Researcher: A loop proline, with an arginine beside it, marks this site on CA_C1420, an AMMECR1 domain protein from Clostridium acetobutylicum.

The target sequence is QEKDPYVKLARESLTQYLTTGEAIEEIPDYVTEEMRDLKRGVFVSLKKFGDLRGCIGTIFPVTDNIAEEIIRNAIEAGLNDPRFYEVGKDELVDIDFSVDVLDEPESATREELDPKKYGVIVTHGRKKGLLLPNLEGVNTVEEQLEIALEKADIDSHEDYTIEKFMVTRHKES

The starting minibinder is SDEEFRRRLRELAEELEREVTEELLEELIELIREIYRESDNREVRMEGLRLFERFSGGGIINYR

How do they meet?

Modeller: All structures and outcomes here are computed predictions, not measurements. Binder Ile29, Ile32 and Phe52 surround target Pro82, while binder Tyr36 and Leu49 rest against target Arg83. The binder's third helix also meets target Glu150 and Lys151, and its tail runs along the target's strands.

Researcher: What do R42N and R50Y do in the third helix?

Modeller: Arg42 forms a salt bridge with target Glu150, while Arg50 hydrogen-bonds to that residue's backbone and touches target Lys151 and Asp153. The prediction is that the pair probably weakens binding. Asn42 has no steady contact, Tyr50 offers only packing, and the binder shifts. Removing positive charges beside acidic residues may be the cost.

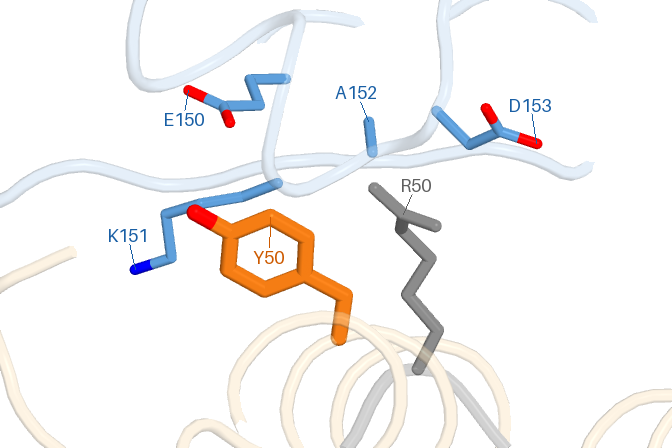
R50Y is shown near target Glu150, Lys151 and Asp153, with the old side chain gray, the new one orange and target residues blue. Here and below, any dashes link polar atoms that lie close in one sampled model; the text counts only contacts that most of the models share.

Researcher: And I61V with Y63V, in the tail?

Modeller: Ile61 lies against target Pro82 and Arg83; Tyr63 grazes target Arg83 and Lys151. This trial is predicted to weaken binding, with some doubt. Val61 keeps both contacts and adds target Ile56, but binder Leu49 leaves Arg83 and binder Arg33 loses a hydrogen bond. Those losses may outweigh the tail's gains.

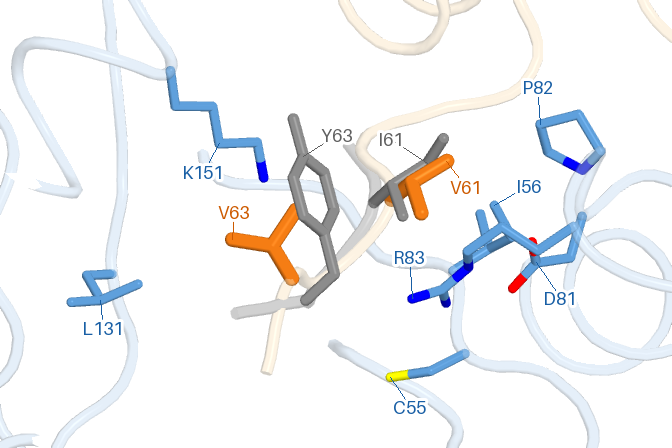
I61V and Y63V are shown with target Ile56, Pro82, Arg83 and Lys151.

Researcher: What about I61A and Y63G?

Modeller: These cut back the same side chains beside target Arg83, and predicted binding stays about level. Ala61 moves to target Phe43, Cys55 and Leu132 and pairs with the Cys55 backbone, perhaps offsetting contacts lost elsewhere.

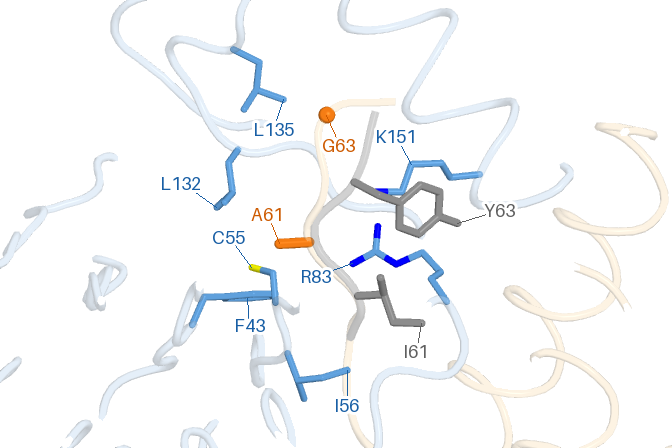
I61A and Y63G are shown with target Phe43, Cys55, Arg83 and Leu132.

Researcher: Suppose I61A comes with M46R.

Modeller: Met46, in the third helix, contacts target Glu150 and Lys151, and Ile61 contacts the target's proline loop. Little change in binding is predicted. Arg46 forms a salt bridge with Glu150 as binder Arg42 loses its own, apparently an even exchange. Ala61 again reaches target Phe43 and Leu132.

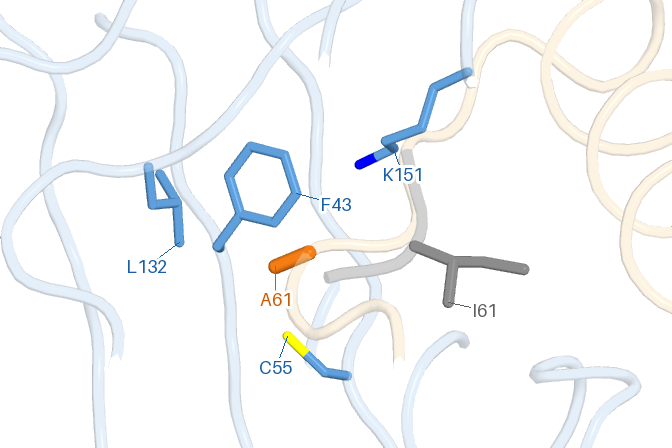
I61A is shown near target Phe43, Cys55 and Leu132, with the old binder overlaid on the new pose.

Researcher: How do L49Y and R50Y fare?

Modeller: Leu49 leans on target Arg83, and Arg50 bonds to the target's Glu150 backbone. The tyrosines are predicted to weaken binding greatly. No reliable pose emerges, so contacts cannot explain it, though two large rings may crowd this helix face.

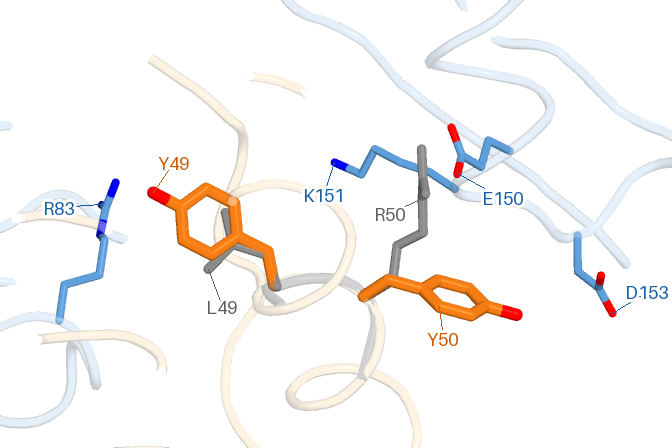
L49Y and R50Y are overlaid on the old side chains, with target Arg83, Glu150 and Lys151.

Researcher: What happens with I61P and N62D?

Modeller: Ile61 sits on target Pro82 and Arg83, and Asn62 on target Phe43 and Leu132. Together the substitutions are predicted to strengthen binding greatly, and this becomes the parent sequence, the baseline for comparison. Pro61 settles against target Phe43, Cys55 and Leu132, the Asp62 backbone bonds to Arg83, and binder Ile60 moves onto Pro82. Proline restricts backbone motion and may steady the tail, but neither substitution is tested alone.

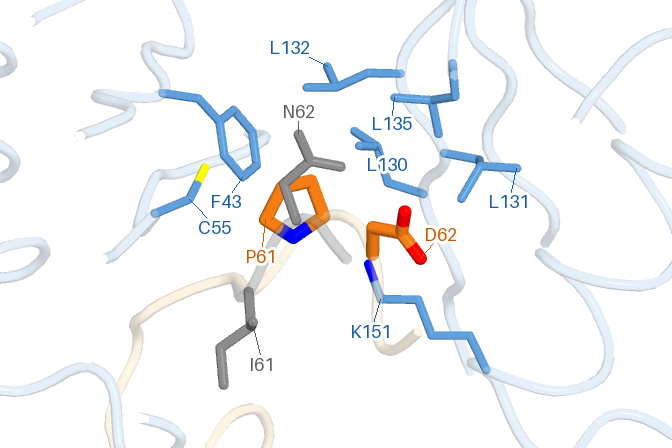
I61P and N62D are overlaid on the old side chains, with target Phe43, Cys55 and Leu132.

Researcher: What of L49A with F52W?

Modeller: Leu49 touches target Arg83, while Phe52, a helical turn along, covers target Ile56 and Pro82. Predicted binding weakens sharply, with no dependable pose to inspect. Alanine might leave a gap, or tryptophan might be too large.

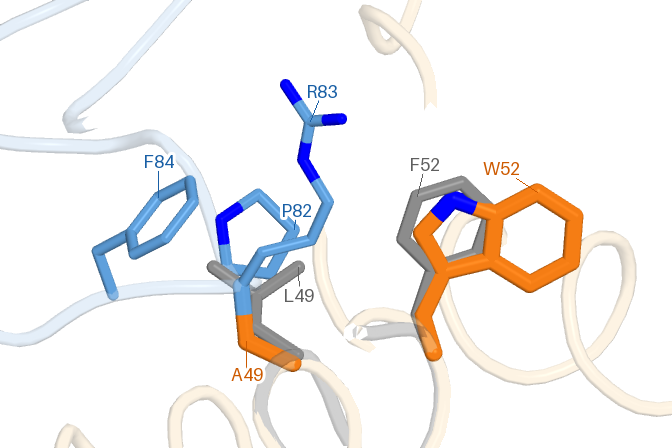
L49A and F52W are overlaid on the old side chains, with target Pro82, Arg83 and Phe84.

Researcher: And R33W with M46R?

Modeller: Arg33, in the second helix, touches target Pro82 and bonds to the backbones of target Leu79 and Phe84; Met46 touches target Glu150. This trial is predicted to weaken binding severely, leaving the binder's placement uncertain. M46R is tolerated in the earlier pairing, so suspicion falls on tryptophan, which cannot donate several hydrogen bonds as arginine does.

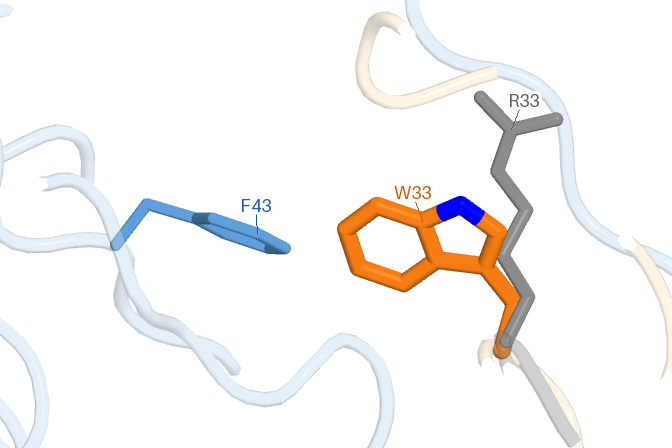
R33W is overlaid on the old side chain, with target Phe43.

Researcher: How about I29W and F52M?

Modeller: Ile29, in the second helix, meets target Asn80 and Pro82, and Phe52 meets target Ile56 and Pro82. Binding is expected to weaken greatly. Without a trustworthy pose, I can only infer that reshaping both side chains spoils the fit around the proline.

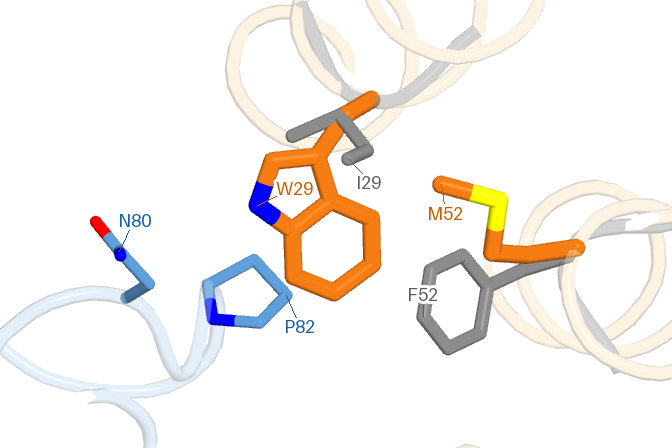
I29W and F52M are overlaid on the old side chains, with target Asn80 and Pro82.

Researcher: What follows from F52Y and G59L?

Modeller: Phe52 covers target Ile56 and Pro82, while Gly59, in the tail, pairs with the target's Gly57 backbone. The pair is predicted to weaken binding. Tyr52 keeps Pro82 and bonds to the target's Asn80 backbone, and Leu59 reaches target Ile56, Arg72 and Glu76. However, binder Ile29 loses Asn80 and binder Arg33 loses Pro82, so accommodating the hydroxyl may disturb its neighbors.

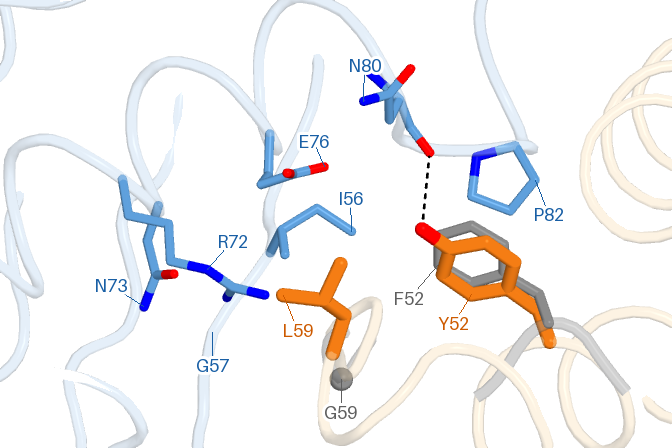
F52Y and G59L are shown with target Ile56, Glu76, Asn80 and Pro82.

Researcher: And G59L with E26R?

Modeller: Gly59 has that same backbone bond, and Glu26, in the second helix, has no lasting target contact. This is predicted to strengthen binding slightly, so both enter the parent sequence. Arg26 hydrogen-bonds to target Asn80, Leu59 lies against target Ile56 and Glu76, and binder Ile60 takes over the pairing with target Gly57. Either substitution could supply the gain.

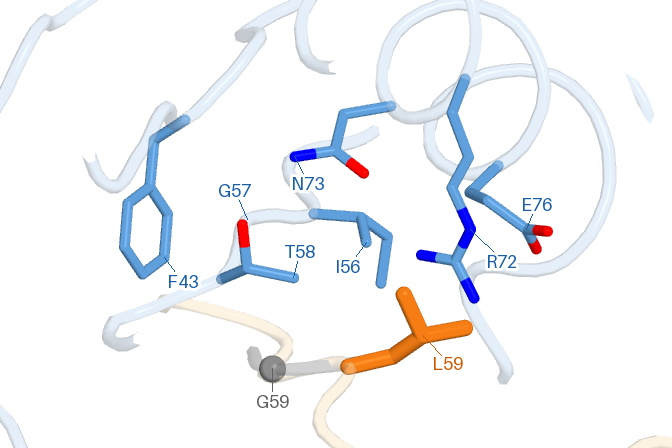
G59L is shown with target Ile56, Gly57 and Glu76.

Researcher: What do I29S and E53Y do?

Modeller: Ile29 rests on target Asn80 and Pro82; Glu53, in the third helix, only skims target Lys128 and Lys151. They are predicted to weaken binding greatly. Ser29 still touches Pro82 and Tyr53 hardly engages, while binder Arg33 loses contacts with target Leu79 and Pro82. Small, polar serine may support this loop poorly, though tyrosine could contribute.

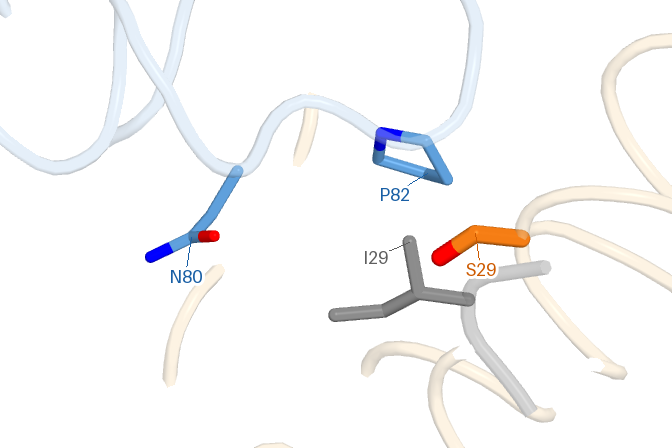
I29S is shown with target Asn80 and Pro82.

Researcher: How about R54D with D62Y?

Modeller: Arg54, in the third helix, has no steady target partner. Asp62 now touches target Phe43 and Leu132, bonds through its backbone to target Cys55 and Arg83, and forms a salt bridge with target Lys151. Predicted binding is essentially unchanged. Asp54 scarcely reaches the target, while Tyr62 keeps those backbone bonds and adds target Leu130 and Leu131. Extra packing may compensate for the missing salt bridge.

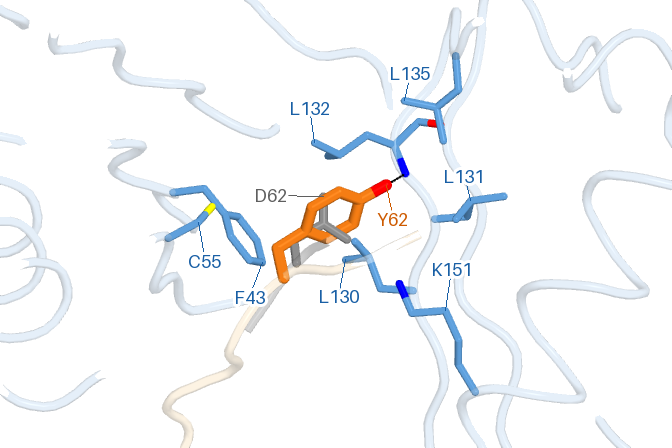
D62Y is shown with target Phe43, Cys55, Leu130, Leu131 and Leu132.

Researcher: And R26M with R42K?

Modeller: Arg26 bonds to target Asn80, and Arg42 pairs with target Glu150. Modelled binding holds about steady. Lys42 preserves the salt bridge, suggesting that either positive side chain serves. Met26 merely brushes Asn80, so that hydrogen bond seems dispensable.

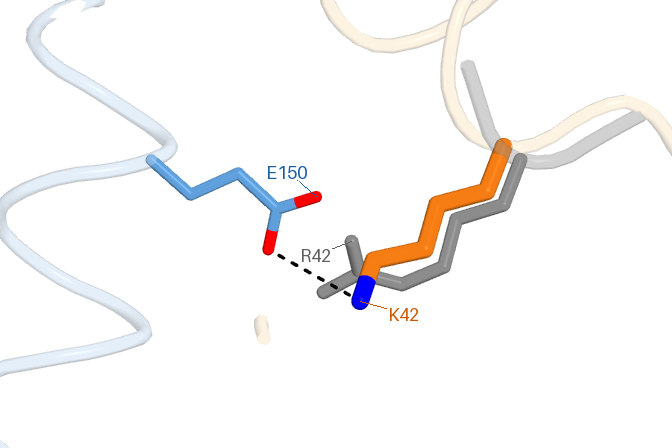
R42K is shown with target Glu150.

Researcher: What about I29Q and F52M?

Modeller: Ile29 and Phe52 both contact target Pro82, with Ile29 also on target Asn80. This trial is predicted to weaken binding sharply. Gln29 hydrogen-bonds to Asn80 but leaves the proline, which Met52 still touches. The binder shifts, and its Arg33 loses packing against target Phe84 and Tyr85. Polar bonds apparently cannot replace the original hydrophobic fit.

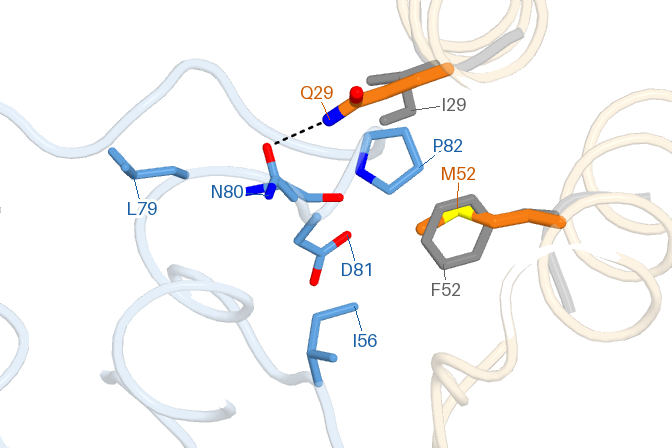
I29Q and F52M are shown with target Ile56, Asn80 and Pro82.

Researcher: What happens with R37A and Y63G?

Modeller: Arg37, in the second helix, hydrogen-bonds to target Tyr85, and Tyr63 lies against target Ile147 and Lys151. The pair is predicted to strengthen binding greatly and joins the parent sequence. Both new residues make only glancing contact, while binder Asp62 gains target Leu131, which hardly explains so large a change. Glycine may let the tail settle, but Y63G with I61A gives no gain, so context or Ala37 may matter.

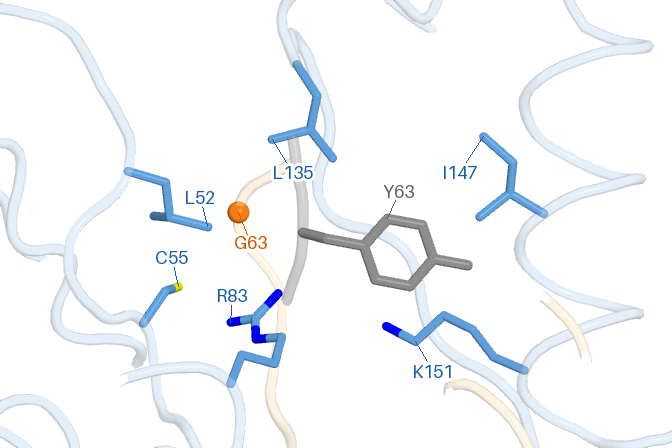
Y63G is shown with target Leu52, Cys55, Leu135, Ile147 and Lys151.

Researcher: And R33M with G63M?

Modeller: Arg33 now bonds to the backbones of target Leu79, Asp81 and Phe84 and forms a salt bridge with target Glu86. Gly63 lightly touches target Cys55 and nearby leucines. Predicted binding weakens greatly, and no reliable pose remains. Methionine cannot reproduce arginine's polar bonds, a likely cause that also fits R33W, although Met63 may share responsibility.

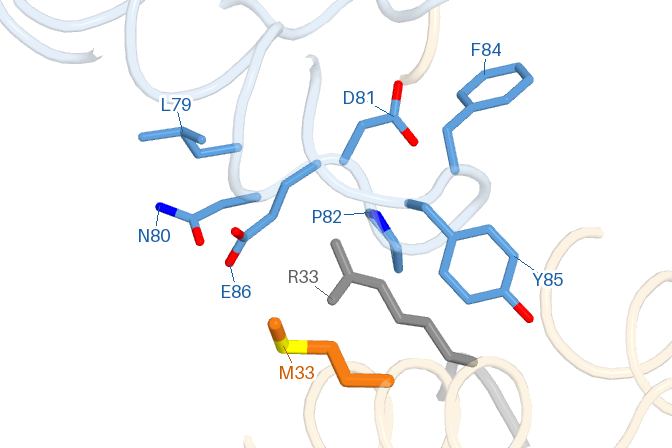
R33M is shown with target Leu79, Asp81, Phe84 and Glu86.

Researcher: Which design ranks best overall?

Modeller: The one carrying E26R, R37A, G59L, I61P, N62D and Y63G, which is predicted to bind far more strongly than the start.

Its sequence is SDEEFRRRLRELAEELEREVTEELLRELIELIREIYAESDNREVRMEGLRLFERFSGGLIPDGR

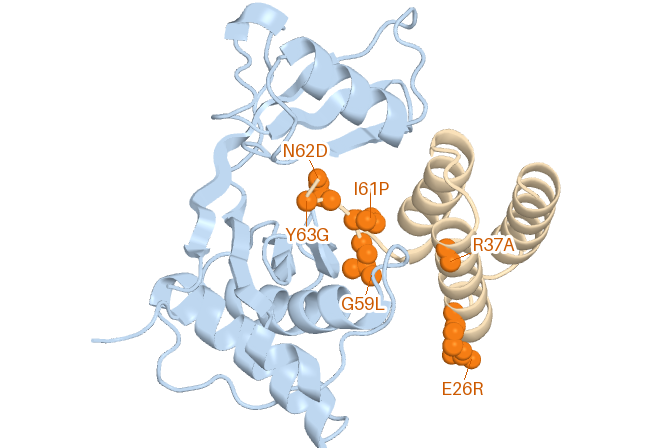
The final complex is shown with the target pale blue, the binder pale orange and side chains that differ from the start as orange spheres.

Researcher: What does this target want from a binder?

Modeller: The predictions favor a hydrophobic cradle of binder Ile29, Ile32 and Phe52 around target Pro82, with binder Arg33 bonding to that loop's backbone and binder Tyr36 and Leu49 against target Arg83. They also favor positive charge facing target Glu150 and Asp153: arginine or lysine at binder position 42, and arginine at 50.

In the binder's tail, the favored combination has hydrophobic Leu59 and Ile60, Pro61, aspartate or tyrosine at 62, and backbone pairing with target Gly57 and Cys55. Small residues at binder positions 37 and 63 are favored together.

Because the substitutions come in pairs, individual blame is an inference. Still, the predictions argue against polar or bulky replacements for binder Ile29, resizing Leu49, replacing Phe52, putting tyrosine at 50, or giving up Arg33.